# Side-chain changes in a nanobody designed against Cas2

The target is the CRISPR-associated endoribonuclease Cas2 from Nanoarchaeum equitans.

Target sequence: MQYKINMYAIVVYDVNVSRQNQIREFLRKYLYHVQRSVFEGEISPSSLYYMKKILQSYIGETDSLIIYVLRDKSCLMDKIVLGEDKDLQIY

Starting nanobody, numbered sequentially: QVQLVESGGGLVQAGGSLRLSCAASGFTIDNYPMAWYRQAPGKQRELVAAISSGGETHYADFVKGRFTISRGNAKNTVYLQMNSLSVEDTAVYYCATFGGDDGGDDYDYWGQGTQVTVSS

All structures and effects on binding are computed, and none has been tested by experiment.

## Candidate 1: histidine 58 to methionine, aspartate 108 to serine

In the starting design, the first template, binder His58 in CDR2 lies against target Phe26, Ile54 and Tyr58, hydrogen-bonding to the last. Binder Asp108 in CDR3 hydrogen-bonds to target Tyr49 and forms a salt bridge with target Lys53.

With methionine and serine in place, the target is predicted to be engaged less well than by the template. No reliable pose emerges. Losing the polar interactions may be responsible, and neither change is kept.

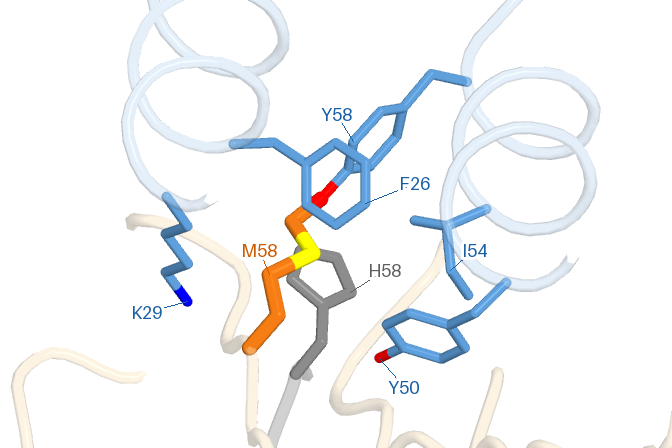
Histidine 58 (gray) to methionine (orange), with target Phe26, Lys29, Tyr50, Ile54 and Tyr58 in blue. These views use one predicted model apiece and draw its polar contacts as dashes; a bond that most other predictions lack is treated as absent in the text.

## Candidate 2: asparagine 31, glycine 54 and glutamate 56 to aspartate

Binder Asn31 in CDR1 and Gly54 in CDR2 have no steady target contact, while binder Glu56 rests against target Lys29.

When the three aspartates are introduced, predicted binding improves, and this candidate becomes the template. Binder Asp56 forms a salt bridge with target Lys29, a hydrogen bond to target Tyr30 and a backbone hydrogen bond to target Tyr50. Binder Asp31 and Asp54 only graze target Ser46 and Ser47, respectively. The pose shifts, adding a hydrogen bond from binder Ser53 to target Ser46 and shedding packing against target Phe26 and Tyr49. The shorter acid at 56 may position its charge better, although its contribution is not isolated.

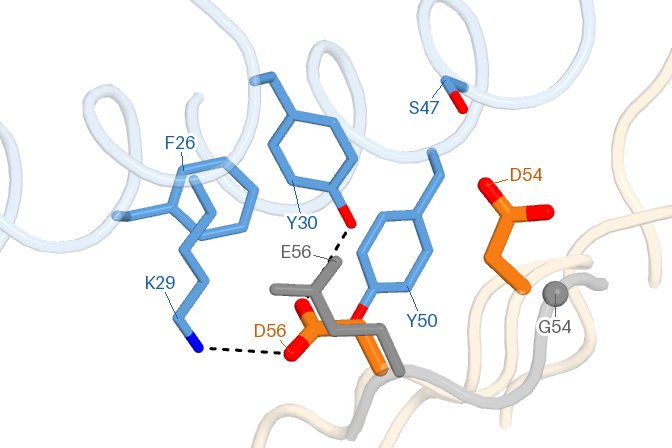
Glutamate 56 and glycine 54 to aspartate, with target Lys29, Tyr30, Ser47 and Tyr50.

## Candidate 3: serine 53 to aspartate, aspartate 106 to glutamate

Binder Ser53 hydrogen-bonds to target Ser46, and binder Asp106 in CDR3 pairs with target Lys52.

This candidate is expected to bind on a par with the template, which is retained. Both interactions survive, and the glutamate adds packing against target Tyr49 and Lys52. Binder Tyr32 and Asp102 gain polar contacts with target Gln2 and Lys4, respectively. These additions bring no evident benefit.

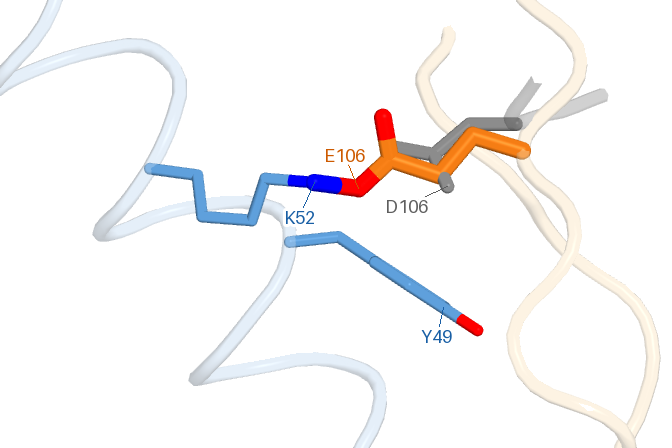
Aspartate 106 to glutamate, with target Tyr49 and Lys52.

## Candidate 4: aspartate 31 to histidine, histidine 58 and phenylalanine 98 to tyrosine

Binder Asp31 grazes target Ser46, and binder His58 contacts target Tyr50, Ile54 and Tyr58. In CDR3, Phe98 lies against target Lys53.

Modelled with the target, this candidate appears a far weaker binder and is dropped. It has no dependable pose. Both tyrosines need more room than the residues they replace, so crowding is plausible.

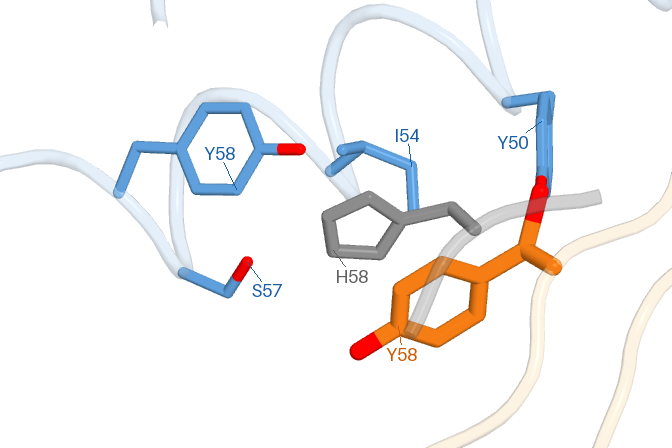
Histidine 58 to tyrosine, with target Tyr50, Ile54, Ser57 and Tyr58.

## Candidate 5: serine 52 to phenylalanine, aspartate 54 to glycine, glycine 100 to aspartate

In CDR2, Ser52 sits against target Tyr50 and Asp54 brushes target Ser47. In CDR3, Gly100 makes a backbone hydrogen bond to target Tyr49.

With these changes in place, predicted engagement is far worse, and the template stands. The binder cannot be placed with confidence. A phenyl ring may not fit where serine meets target Tyr50, though the other changes could contribute.

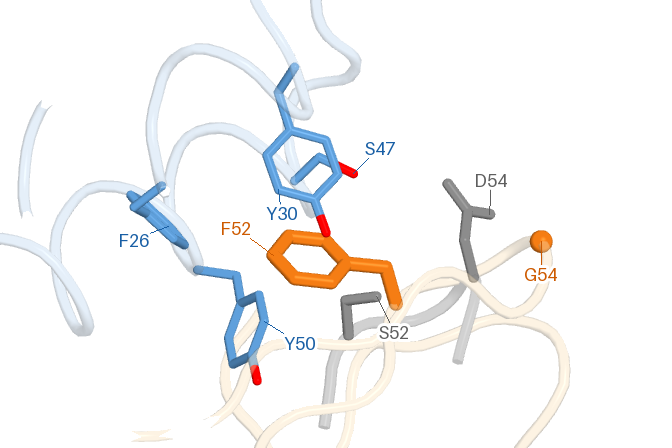
Serine 52 to phenylalanine and aspartate 54 to glycine, with target Phe26, Tyr30, Ser47 and Tyr50.

## Candidate 6: proline 33 to aspartate, phenylalanine 98 to leucine

Binder Pro33 in CDR1 rests on target Ser46 and Tyr50, and binder Phe98 on target Lys53.

When this pair enters the template, computed binding weakens, so neither is kept. Both new residues contact target Tyr50 in a shifted pose, and the CDR2 hydrogen bonds to target Ser46 and Tyr30 disappear. New packing against target Phe26 and Ile54 apparently fails to compensate.

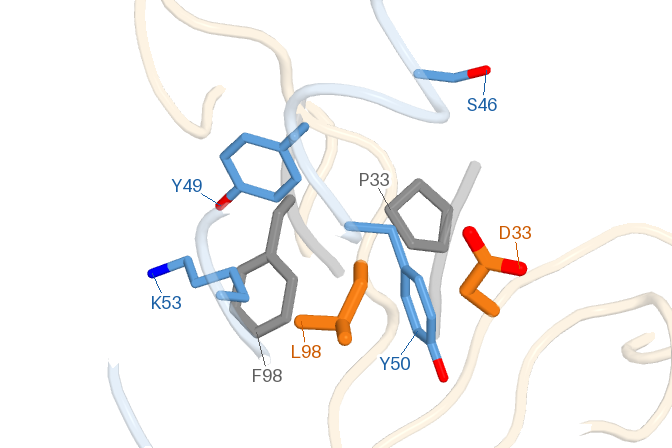
Phenylalanine 98 to leucine and proline 33 to aspartate, with target Ser46, Tyr49, Tyr50 and Lys53.

## Candidate 7: aspartate 31 to leucine, isoleucine 51 to phenylalanine, threonine 57 to valine

These binder residues make only glancing contacts: Asp31 with target Ser46, Ile51 with target Tyr50, and Thr57 with target Lys29 and Tyr50.

The candidate is expected to bind far more loosely than the template and is discarded. No trustworthy pose is obtained. Such light contacts do not explain the loss, which might reflect an altered CDR2 shape.

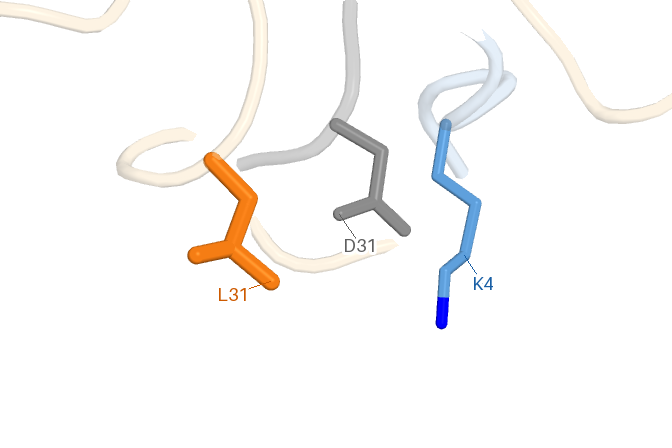
Aspartate 31 to leucine, with target Lys4.

## Candidate 8: serine 52 to tyrosine, glycines 99 and 100 to leucine

Binder Ser52 adjoins target Tyr50. Binder Gly99 skims target Tyr49, to which binder Gly100 makes its backbone hydrogen bond.

As modelled, this candidate seems a much weaker binder, and the template is retained. Its pose is uncertain. A second aromatic residue at 52 again suggests crowding, but replacing two glycines could also restrict CDR3.

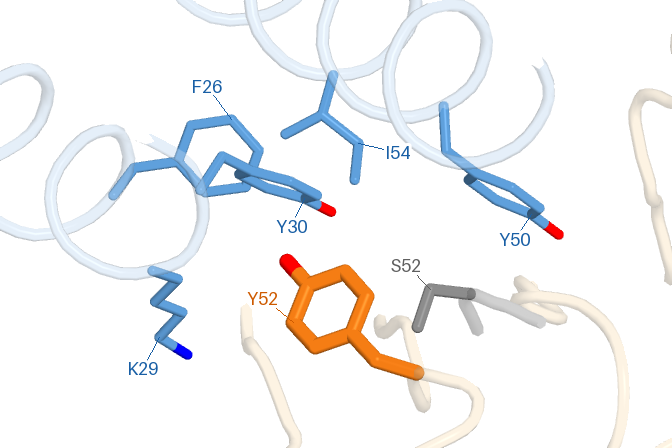
Serine 52 to tyrosine, with target Phe26, Tyr30 and Tyr50.

## Candidate 9: tyrosine 107 to phenylalanine

Binder Tyr107 in CDR3 makes no consistent target contact.

With phenylalanine in place, the target is predicted to be engaged about as well as by the template, which stays. The ring now meets target Lys53, and binder Phe98 gains packing against target Tyr49 and Tyr50. However, binder Asp108 loses its salt bridge and binder Leu47 leaves target Ser57, so gains and losses may cancel.

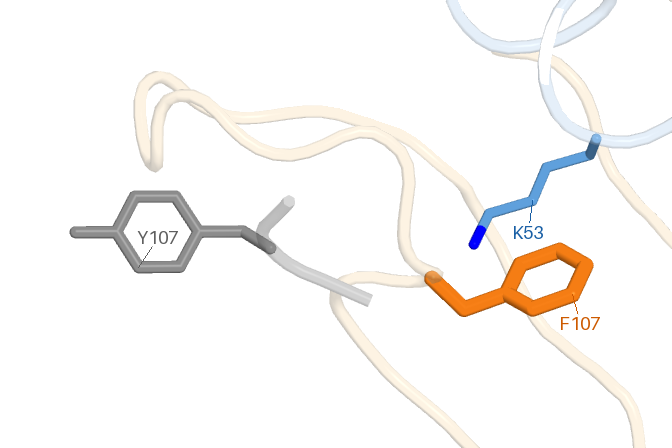
Tyrosine 107 to phenylalanine beside target Lys53, with the old binder superposed on the new pose.

## Candidate 10: proline 33 to valine, alanine 50 to methionine, serine 53 to tyrosine

Binder Pro33 and Ala50 both touch target Tyr50. The proline also meets target Ser46, the hydrogen-bond partner of binder Ser53.

When these changes are introduced, predicted binding falls sharply, and none is carried forward. No convincing pose remains. Larger side chains may obstruct the close approach that the compact originals allow.

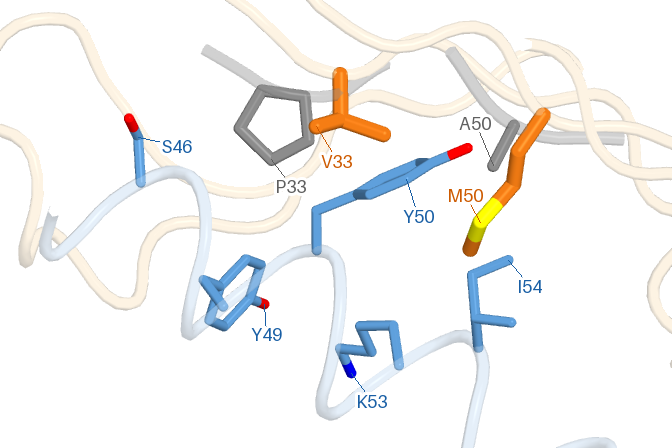
Alanine 50 to methionine and proline 33 to valine, with target Ser46, Tyr49, Tyr50, Lys53 and Ile54.

## Candidate 11: glycine 100 to leucine

Binder Gly100, with its backbone hydrogen bond to target Tyr49, is now changed alone.

The candidate is expected to bind more tightly and becomes the template. Leu100 has no steady target contact, so contacts do not explain the gain, although leucine might favorably limit CDR3 flexibility. The loss in candidate 8 therefore probably involves its changes at 52 or 99.

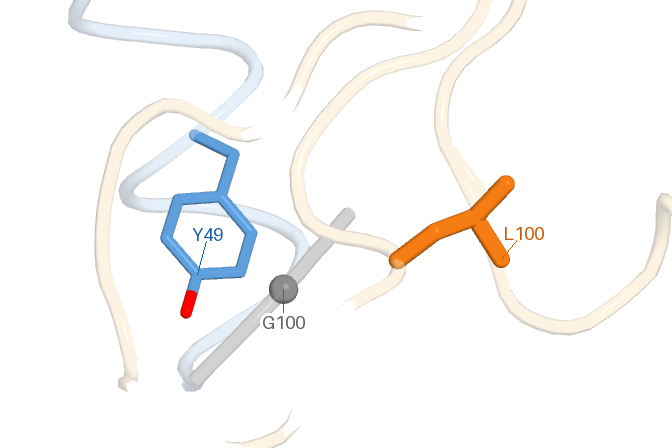
Glycine 100 to leucine, with target Tyr49.

## Candidate 12: aspartate 31 to asparagine, phenylalanine 98 to leucine

Binder Asp31 lightly touches target Ser46, and binder Phe98 lies against target Lys53.

In the modelled complex, this candidate appears far weaker and is set aside. Asn31 makes no steady contact, and Leu98 again moves to target Tyr50 as the pose shifts. Despite new contacts elsewhere, binder Ala50 and Ser53 lose their hold on target Tyr50 and Ser46, respectively. The resemblance to candidate 6 suggests that Phe98 helps set the orientation, though it is never changed alone.

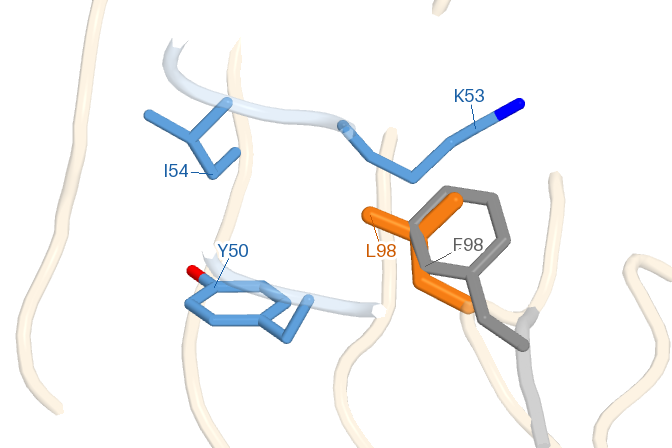
Phenylalanine 98 to leucine beside target Tyr50, Lys53 and Ile54, with the old binder superposed on the new pose.

## Candidate 13: isoleucine 29 to valine

Binder Ile29 in CDR1 has no persistent target contact.

With valine in place, predicted engagement is about equal, and the template is unchanged. Valine likewise stays off the target. CDR3 gains contacts with target Met1 and Lys4, to no apparent advantage.

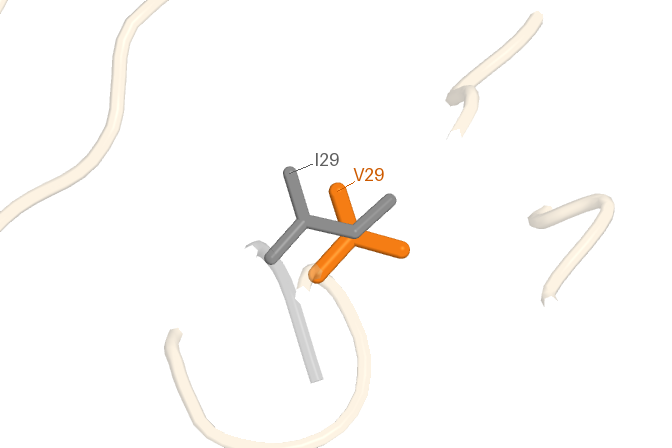
Isoleucine 29 to valine, with no target residue close enough to draw.

## Candidate 14: serine 52 to glycine, glycine 104 to isoleucine

Binder Ser52 sits against target Tyr50, while Gly104 in CDR3 lacks a steady contact.

When both changes are introduced, predicted binding improves slightly, making this the template. Gly52 only brushes target Tyr50, and Ile104 finds no regular partner. Binder Asp54 now packs against and hydrogen-bonds to target Tyr30, and binder Asp56 adds packing against target Lys29. Removing the serine side chain may let CDR2 settle closer, but the isoleucine could also matter.

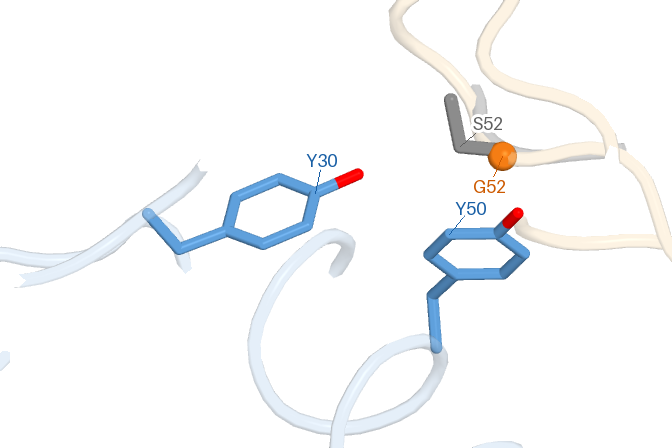
Serine 52 to glycine, with target Tyr30 and Tyr50.

## Candidate 15: aspartate 56 to tryptophan, histidine 58 and aspartate 102 to leucine

Binder Asp56 pairs with target Lys29 and hydrogen-bonds to target Tyr50. Binder His58 meets target Ile54 and Tyr58, and binder Asp102 grazes target Tyr49.

Expected binding is level with the template, which is kept. In a shifted pose, Trp56 covers target Phe26, Lys29, Tyr30 and Tyr50, Leu58 meets target Phe26, Ile54 and Tyr58, and Leu102 skims target Tyr3. Broader nonpolar packing may offset the lost salt bridge and the lost contacts with target Ser46.

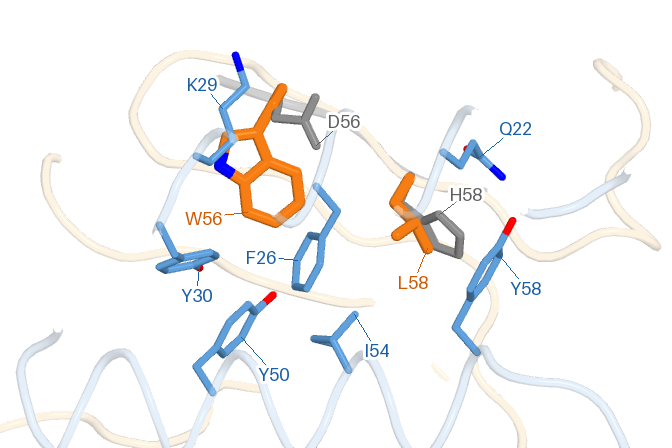
Aspartate 56 to tryptophan and histidine 58 to leucine beside target Phe26, Lys29, Tyr30, Tyr50, Ile54 and Tyr58, with the old binder superposed on the new pose.

## Candidate 16: aspartate 56 to glutamate, histidine 58 to phenylalanine

Binder Asp56 engages target Lys29 and Tyr50, and binder His58 rests on target Ile54 and Tyr58.

Modelled with the target, this candidate seems far weaker and is not adopted. No reliable pose is found. The longer acid may misplace its charge, or the rigid phenyl ring may fit poorly; the effects cannot be separated.

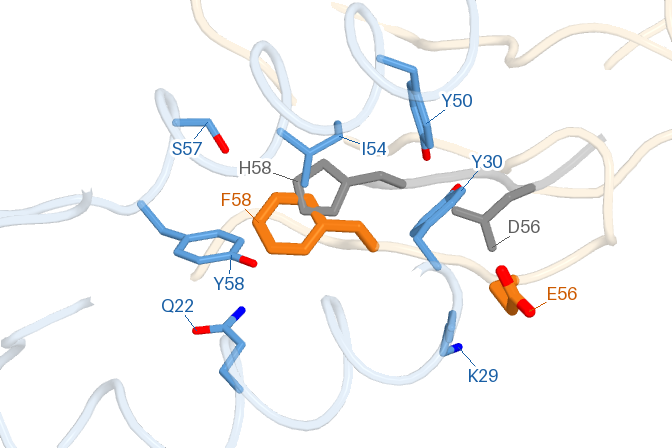
Histidine 58 to phenylalanine and aspartate 56 to glutamate, with target Lys29, Tyr30, Tyr50, Ile54 and Tyr58.

## Final design and target preferences

The best design is candidate 14, carrying Asp31, Gly52, Asp54, Asp56, Leu100 and Ile104. It is predicted to bind far better than the starting nanobody, with moderate confidence in the modelled interface.

Final sequence: QVQLVESGGGLVQAGGSLRLSCAASGFTIDDYPMAWYRQAPGKQRELVAAIGSDGDTHYADFVKGRFTISRGNAKNTVYLQMNSLSVEDTAVYYCATFGLDDGIDDYDYWGQGTQVTVSS

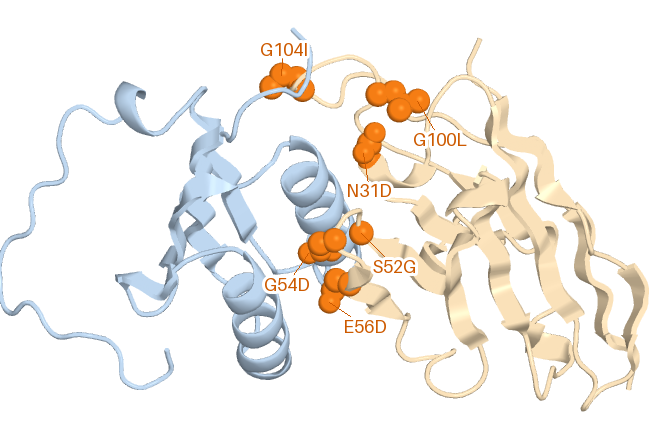
The final complex, with the target pale blue, the binder pale orange and side chains that differ from the start as orange spheres.

The predictions favor compact binder residues around target Tyr50: proline at 33, alanine at 50, and glycine or serine at 52. They also favor a small hydrogen-bonding residue at 53 for target Ser46, and aspartates at 54 and 56 for target Tyr30, Lys29 and Tyr50. Binder His58 covers target Ile54 and Tyr58, although a nonpolar alternative including Trp56 and Leu58 fares comparably. Binder Phe98 supplies an aromatic ring against target Tyr49 and Lys53, binder Asp108 pairs with that lysine, and framework Leu47 meets target Ser57. Leucine is preferred to glycine at binder position 100 despite lacking a steady contact.

The predictions disfavor designs with bulky residues at binder positions 50, 52 or 53, phenylalanine or tyrosine at 58, or leucine at 98, although each warning rests on combined changes. Additional contacts alone do not reliably improve predicted binding.